Nanobody design against a MazG-like domain protein

The target was an NTP pyrophosphohydrolase MazG-like domain-containing protein from Candidatus Woesearchaeota.

Target sequence: MKHVFESLYELQKKNLQYSAWAKQTSLKQRVEELQSEVAEVMEEVENEQWDKFGDEMGDVFWDCLGVMAKAEQEGHFDSKKVLEHIYQKFTERKPYLLEERHADRDEEKELWHTVKAKQKERALNLR

Starting nanobody, numbered sequentially along the chain: QVQLQESGGGLVQAGGSLRLSCAASGNTDSILVFGWYRQAPGKEREFVAAIYLDGVTHYADSVKGRFTISRDNAKNTVYLQMNSLKPEDTAVYYCASDINTYWGQGTQVTVSS

The predicted pose of the binder on its target:
């Protein structure tokens, strides 16, 4: 699994290097395509079309990586830093994952709100 | 691929201190979180402490105020300073990276009364 995730992102970077379509397609157009793929997934869920669901989720994930690769190429962010931030954000909010223990819904809600507030406070106190 | 190697375990009297180290090697440019876990005989592995790349820490309640986790990003090394040790801290201590993706072989800590 881990190797395939990395390989898919590297493939999207090669897409930007070698594909005319990928080079010519704007960031806005890429986001519009992602939006369309999500809508298709919603239709499949509503219609219980589970035979197509895996392929369409794969397409959504591919389009997400494509948007990230394009935005990084344009200098809007560093994808490694974005992913590192998201990983930390959610593992801090879900400490029971680090602890390898179960949490009930009340604890989940409490931790989410409490830690989110601490994260916002920490960000405001940057020097 | 990351390899983790713990050191610093041993025998110590209650109330004493030990400092554990864990050196990471291999593809270490993206270790987001180091963690320490411990397993006493006949018990399930339990979380001890974690430290993120930016220095944010998280501790199990049983060790707060007694243990301090730190990391040296230039050396790809994480440390666990264990003070005020209790017999209940006796366990094999394991280093882990990126929420249990990679594990060391463990180091024995024995606290005698």
């Amino acid at each position: 699994m881990k190797h395939v995730f990395e390989s898919l992102y590297e493939l999207q970077k090669k897409n930007l290097q070698y594909s005319a379509w990928a080079k010519q397609t704007s960031l806005k157009q890429r986001v519009e395509e992602l939006q369309s793929e999500v809508a298709e997934v919603m239709e499949e869920v509503e219609n219980e079309q589970w035979d197509k669901f895996g392929d369409e989720m794969g397409d959504v994930f591919w389009d997400c990586l494509g948007v990230m690769a394009k935005a990084e190429q344009e200098g809007h962010f560093d994808s490694k830093k974005v992913l590192e931030h998201i990983y930390q954000k959610f593992t801090e909010r879900k400490p029971y994952l680090l602890e390898e223990r179960h949490a009930d819904r009340d604890e989940e809600k409490e931790l989410w709100h409490t830690v989110k507030a601490k994260q916002k406070e920490r960000a405001l106190n940057l020097r | 691929q990351v390899q983790l190697q713990e050191s610093g375990g041993g025998l110590v009297q209650a109330g004493g201190s030990l400092r554990l180290s864990c050196a990471a090697s291999g593809n270490t440019d993206s270790i987001l979180v180091f963690g320490w876990y411990r397993q006493a005989p006949g018990k399930e592995r339990e979380f001890v402490a974690a430290i993120y790349l930016d220095g944010v820490t998280h501790y199990a309640d049983s060790v707060k105020g007694r243990f301090t986790i730190s990391r040296d990003n230039a050396k790809n090394t994480v440390y666990l300073q264990m003070n005020s040790l209790k017999p209940e801290d006796t366990a094999v201590y394991y280093c882990a990276s990126d929420i249990n993706t990679y594990w060391g072989q463990g180091t024995q800590v024995t606290v005698s009364s």

All structures were computed, and every gain or loss in binding reflects how a structure prediction model judged that variant's interface, not a measurement.

The first step combined Val33→Leu in the nanobody's CDR1 with Thr101→Asp in CDR3, and came out ahead in the prediction. Val33 had rested against target Tyr87, whereas the longer leucine met target Leu98. Thr101 had only grazed target Lys2; aspartate formed a salt bridge with it, while binder Tyr102 lost its hydrogen bond to that lysine. Either the hydrophobic pairing or the charge pairing could have helped. This variant became the incumbent, the design on which further mutations were made.

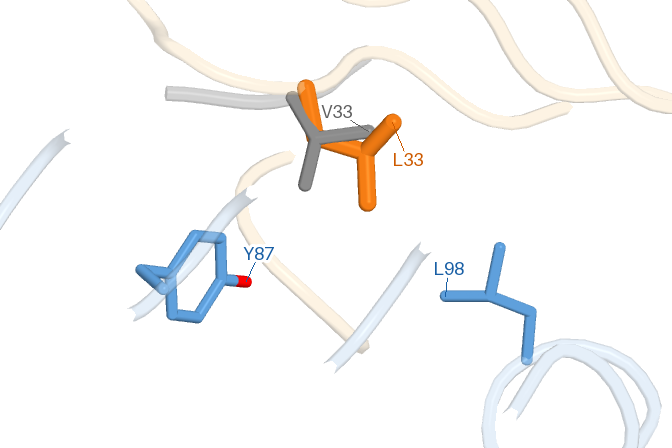
Val33→Leu beside target Tyr87 and Leu98, with the old side chain in gray, the new one in orange and target residues in blue. Throughout, dashed lines are the polar contacts of just the one model drawn; some don't hold up in repeat predictions, and the text doesn't count them.

Asn100→Gln and Asp101→Glu, both in CDR3, left the prediction about level. Gln100 traded a hydrogen bond to target Glu100 for bonds to the backbone of target Leu97 and Leu98, and Glu101 kept the Lys2 salt bridge. Binder Tyr102 regained its hydrogen bond, but Leu33 lost its packing. The longer side chains seemed simply to rearrange the contacts, and the incumbent stayed.

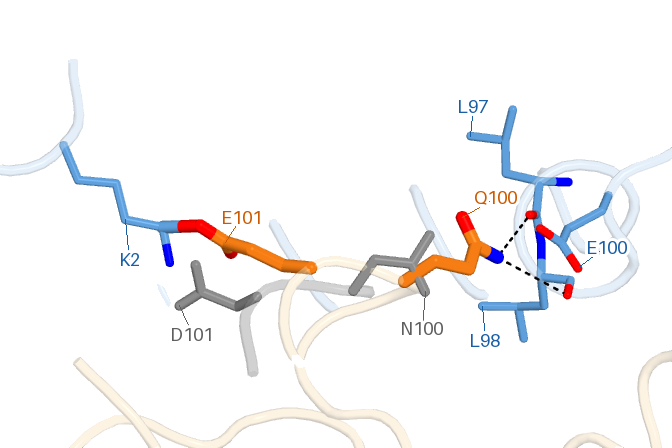
Asn100→Gln and Asp101→Glu with target Lys2, Leu97, Leu98 and Glu100.

In CDR2, Tyr52→Ala with Asp54→Leu brought a large predicted loss. Tyr52 had lain across target Gln88, Thr91 and Glu92, hydrogen bonding to Thr91 and the Glu92 backbone, and Asp54 had bonded to Gln88. The model could no longer place the nanobody reliably, plausibly because a broad ring and its polar neighbor disappeared together. Both mutations were dropped.

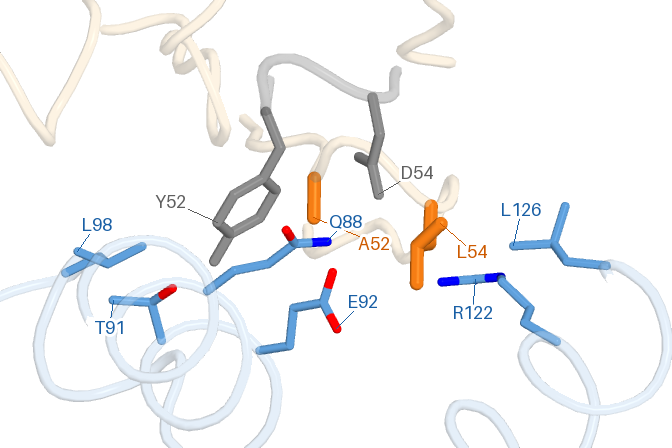
Tyr52→Ala and Asp54→Leu near target Gln88, Thr91 and Glu92.

Leu32→Phe in CDR1 and Tyr52→Phe produced no clear predicted change. Phe32 kept target Glu84 but lost Tyr87, while Phe52, lacking a hydroxyl, gave up its hydrogen bonds and shifted onto target Tyr87 and Gln88. In the framework, Tyr37 and Arg45 lost their polar contacts and Phe47 gained a backbone bond to target Glu100. These changes may have offset one another, and the incumbent was retained.

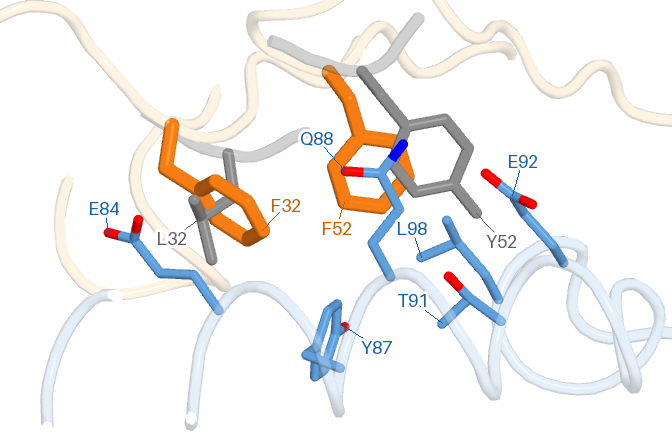
Leu32→Phe and Tyr52→Phe with target Glu84, Tyr87, Gln88, Thr91 and Glu92.

Leu33→Ser together with Asp98→Trp in CDR3 came out far behind in the prediction, with no dependable binding pose. Leu33 had packed against target Leu98, and Asp98 had only brushed target Tyr87. Serine offers little hydrophobic surface, and tryptophan may have been too bulky for the space, but the two effects could not be separated. Neither was kept.

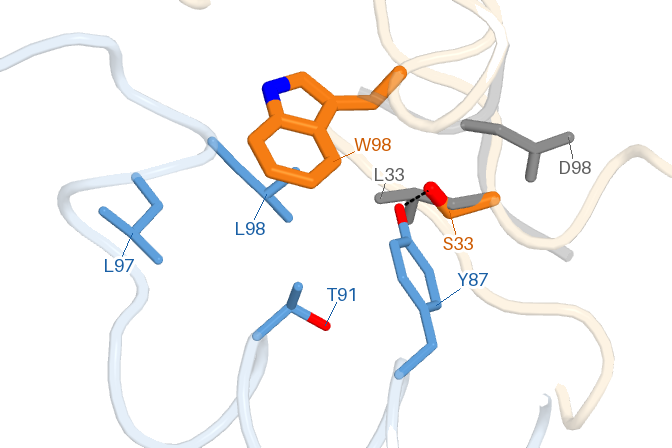
Leu33→Ser and Asp98→Trp near target Tyr87 and Leu98.

The CDR1 pair Leu32→Ile and Leu33→Trp gave a predicted loss and was set aside. Ile32 still lay against target Glu84 and Tyr87, and Trp33 still met target Leu98. With the same partners before and after, the contacts did not explain the result.

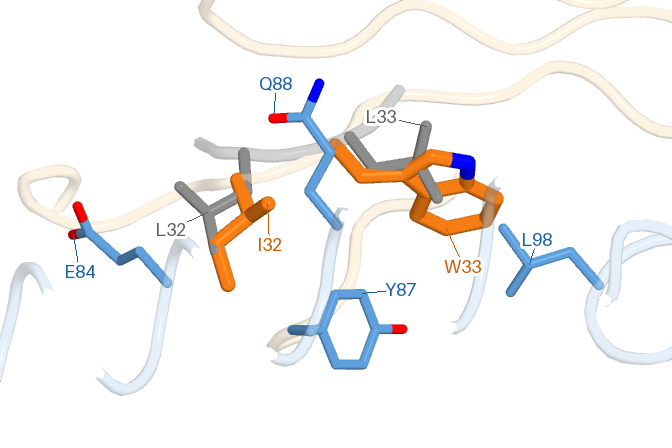
Leu32→Ile and Leu33→Trp with target Glu84, Tyr87 and Leu98.

With Asp54→Gly and His58→Phe in CDR2, the predicted loss was large, and the model found no convincing placement. Glycine removed the side chain that had bonded to target Gln88. His58 had both covered target Pro95 and hydrogen bonded to target Glu99, and phenylalanine can supply a ring but not that bond. Losing these polar anchors probably outweighed any relief from removing Asp54's charge near target Glu92. The incumbent stood.

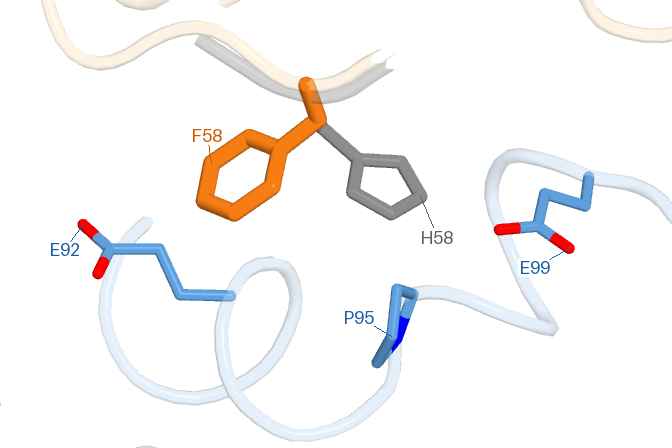
His58→Phe near target Glu92, Pro95 and Glu99, with the variant laid onto the earlier design's pose.

Leu53→Arg in CDR2 and Asp98→Asn came out ahead in the prediction. Leu53 had made no consistent contact, but arginine reached target Glu84 and formed a salt bridge, despite lying near the positive target Lys80. Asn98 skimmed target Tyr87 just as aspartate had. The salt bridge was the more visible explanation, although removing a negative charge beside this acid-rich surface may also have mattered. Both mutations entered the incumbent.

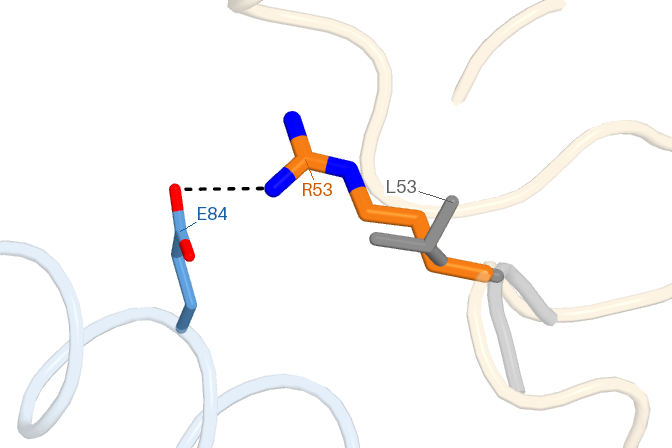
Leu53→Arg with target Glu84.

Ile99→Val and Asp101→Ser in CDR3 led to a predicted loss. Ile99 had packed against target Leu97 and Leu98 and made a backbone hydrogen bond to target Tyr87; the shorter valine only grazed all three. Ser101 lost the salt bridge to target Lys2. A hydrogen bond from binder Asn100 to target Glu100 apparently could not make up for this, and the pair was discarded.

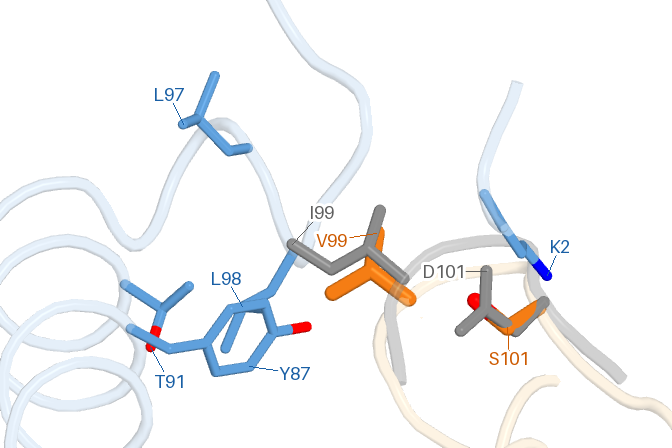
Ile99→Val and Asp101→Ser with target Lys2, Tyr87, Leu97 and Leu98.

Tyr52→Phe, this time with Asp54→Gln, fell behind in the prediction. Phe52 still covered target Gln88, Thr91 and Glu92 but made no hydrogen bonds. Gln54 kept the bond to Gln88 and removed the like-charge pairing with Glu92. Since Phe52 had been tolerated alongside Phe32, the missing hydroxyl was not a sufficient explanation, and glutamine may have fitted less well than aspartate. The incumbent was unchanged.

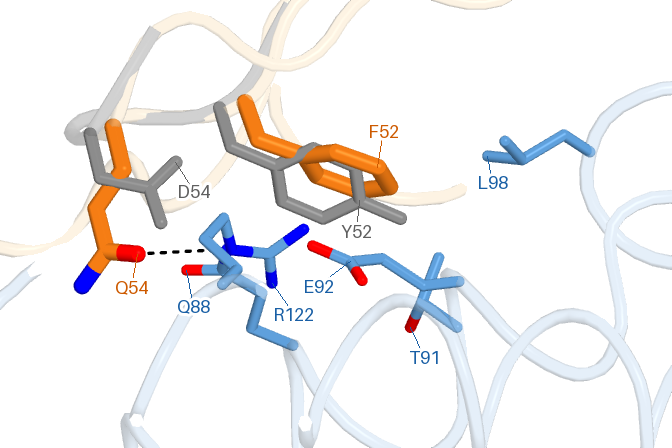
Tyr52→Phe and Asp54→Gln with target Gln88, Thr91 and Glu92.

Asp29→Leu in CDR1 with Arg53→Ser registered a predicted loss. Asp29 had formed a salt bridge with target Lys80, which leucine hardly reached, and serine lost Arg53's bridge to target Glu84. Binder Asn100 picked up a hydrogen bond to target Glu100, but giving up both charge pairs on this helix was probably the greater effect. Neither mutation was carried forward.

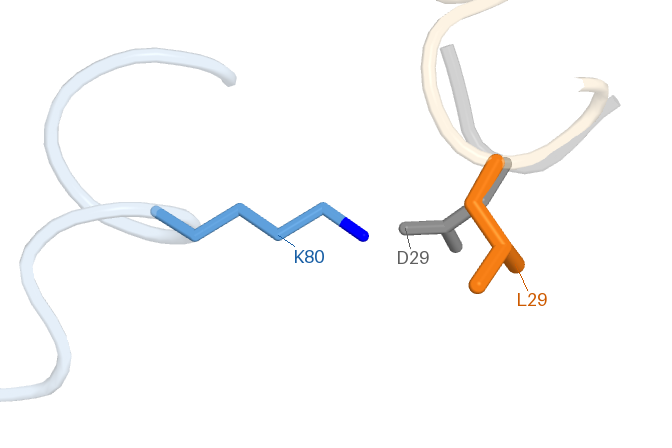
Asp29→Leu with target Lys80.

Asp29→Lys and Asp101→Tyr put the variant far behind in the prediction and left its position on the target uncertain. The two aspartates had paired with target Lys80 and Lys2, respectively. Lysine at 29 would be expected to repel its former partner, and uncharged tyrosine cannot form a salt bridge. The incumbent kept both aspartates.

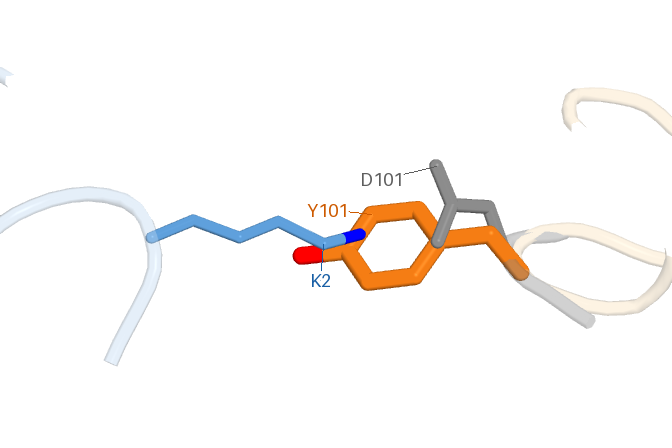
Asp101→Tyr near target Lys2, with the variant laid onto the earlier design's pose.

Ser30→Asn in CDR1 and Asn98→Leu yielded a predicted gain. Ser30 had lacked a stable partner, whereas asparagine hydrogen bonded to target Lys80. Binder Leu98 lightly touched the target's Tyr87 and Leu98. Nearby, Ile99 came to pack against Tyr87, losing its backbone bond there and its packing on target Leu98. Asn100 made a backbone bond to target Lys2, and Tyr52 stopped packing against target Thr91. The new polar contact, a better-seated CDR3 or both may have helped. This variant became the incumbent.

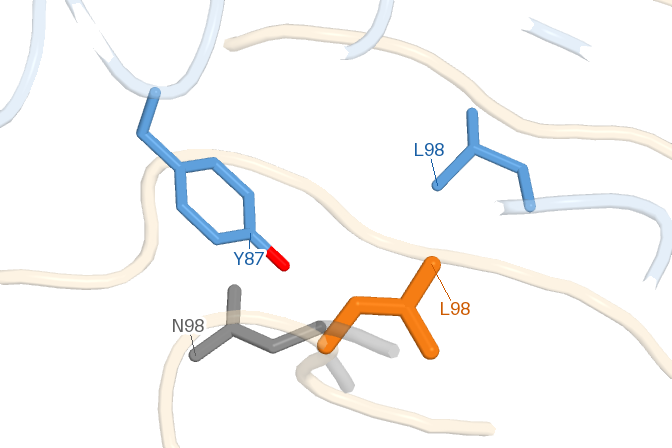
Asn98→Leu with target Tyr87 and Leu98.

A large predicted loss followed Leu32→Ile with Arg53→Asp. Ile32 kept target Glu84 but lost Tyr87, and Asp53 made no lasting contact where arginine had bridged to Glu84. Binder Tyr37, Asp54 and Val56 also lost contacts, while Phe47 and Ala50 gained some. Repulsion between Asp53 and Glu84 could have shifted the nanobody, though isoleucine may have shared the cost. The incumbent remained.

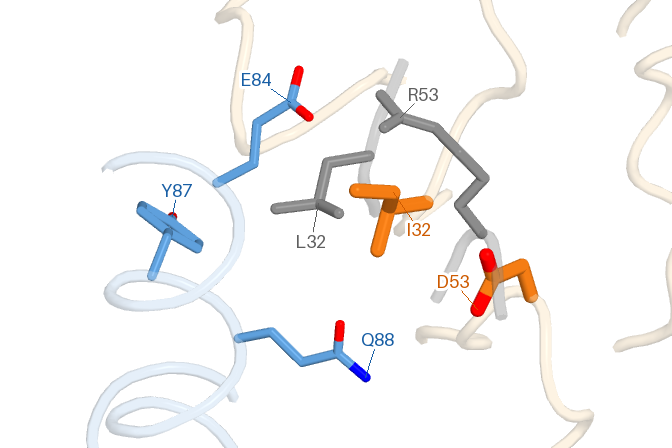
Leu32→Ile and Arg53→Asp with target Glu84, Tyr87 and Gln88.

Leu33→Val and Asp54→Phe came out far behind in the prediction. Valine returned from target Leu98 to Tyr87, and Phe54 lost the hydrogen bond to target Gln88 without finding another partner. Binder Tyr52 lost its bond to the target's Glu92 backbone, and Val56 came away from target Glu92 and Arg122. This suggested that CDR2 had loosened, perhaps because a hydrophobic ring suited that polar patch poorly. Both mutations were rejected.

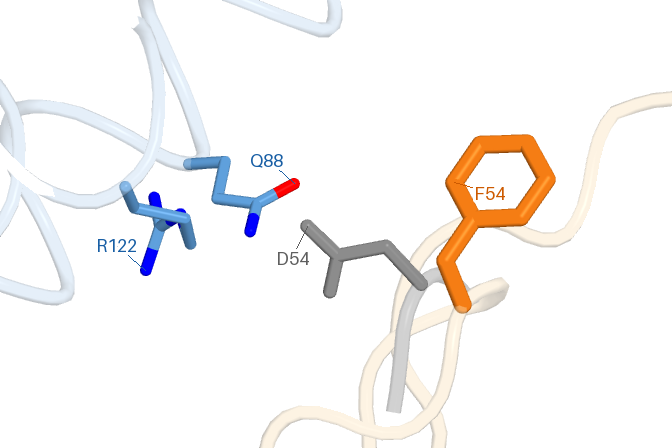
Asp54→Phe with target Gln88 and Arg122.

For Asp54→Gln with Ile99→Tyr, the predicted loss was large and no reliable pose emerged. Asp54 had bonded to target Gln88, and Ile99 had rested on target Tyr87. Glutamine had preserved that bond in an earlier, milder loss, so crowding by the larger tyrosine was a plausible further cause, though it was not tested alone. The incumbent was kept.

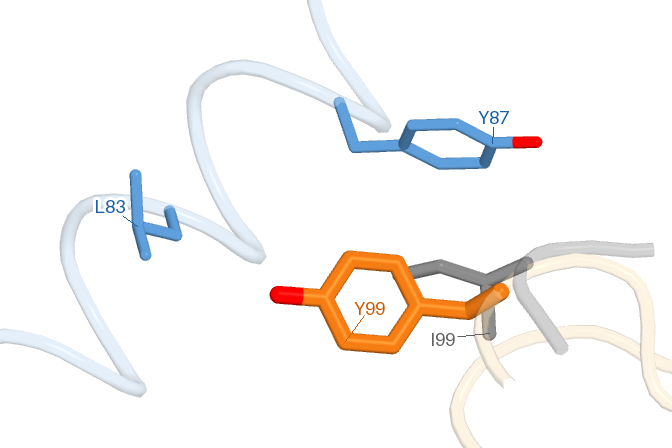
Ile99→Tyr near target Leu83 and Tyr87.

His58→Gln and Asn100→Arg resulted in a predicted loss. Gln58 retained the packing on target Pro95 and the hydrogen bond to target Glu99, and added a bond to the Pro95 backbone. Arg100 lost the backbone bond to target Lys2, and binder Tyr52 lost its bond to the target's Glu92 backbone. A positive side chain beside Lys2 may have been unfavorable, but the contacts did not settle which mutation was responsible. Neither was adopted.

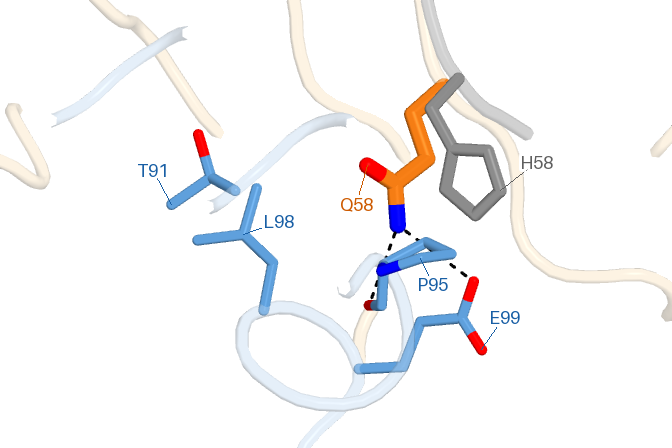
His58→Gln with target Thr91, Pro95, Leu98 and Glu99.

The best design overall carried Ser30→Asn, Val33→Leu, Leu53→Arg, Asp98→Leu (by way of asparagine) and Thr101→Asp. It came out far ahead of the starting nanobody in the prediction, with a confidently modelled interface.

Final sequence: QVQLQESGGGLVQAGGSLRLSCAASGNTDNILLFGWYRQAPGKEREFVAAIYRDGVTHYADSVKGRFTISRDNAKNTVYLQMNSLKPEDTAVYYCASLINDYWGQGTQVTVSS

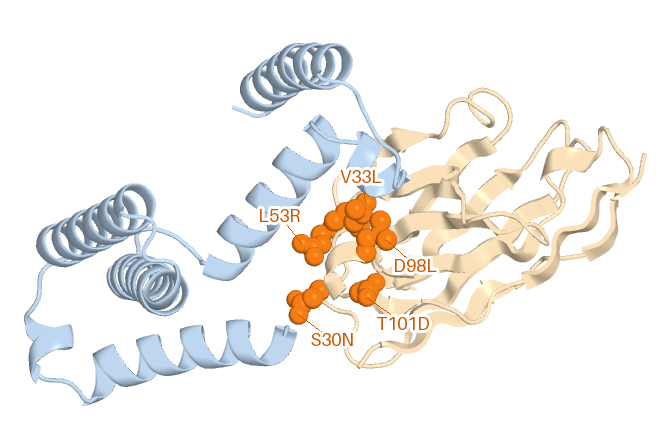
The final complex, with the target in pale blue, the binder in pale orange and side chains that differ from the start as orange spheres.

Mutations were always made in pairs, so the preferences at single positions remain inferences. Along the target's largely helical site, the predictions favored matching each charge: arginine at binder 53 for target Glu84, and aspartate at 29 and asparagine at 30 toward target Lys80. Near target Lys2, they favored an acid at 101 and an amide at 100, although the salt bridges from 29 and 101 were not among the final design's main contacts. Around target Tyr87 and Leu98, they favored medium-sized aliphatic side chains, with leucine at binder 32, 33 and 98 and isoleucine at 99.

In CDR2, the predictions favored an aromatic ring at 52 over target Gln88 and Glu92, aspartate at 54 bonding to Gln88, and histidine at 58 between target Pro95 and Glu99. Binder Val56 and the framework residues Tyr37, Arg45 and Phe47 were never varied, but completed the modelled interface at target Glu92, Arg122 and Leu98 through Glu100.

The predictions argued against placing a like charge opposite target Lys2, Lys80 or Glu84, removing the ring at binder 52, shrinking 33 or 99, and putting large aromatics at 33, 98 or 99. They also argued against replacing binder Asp54: its closeness to target Glu92 looked like a flaw, yet every variant that changed it came out behind.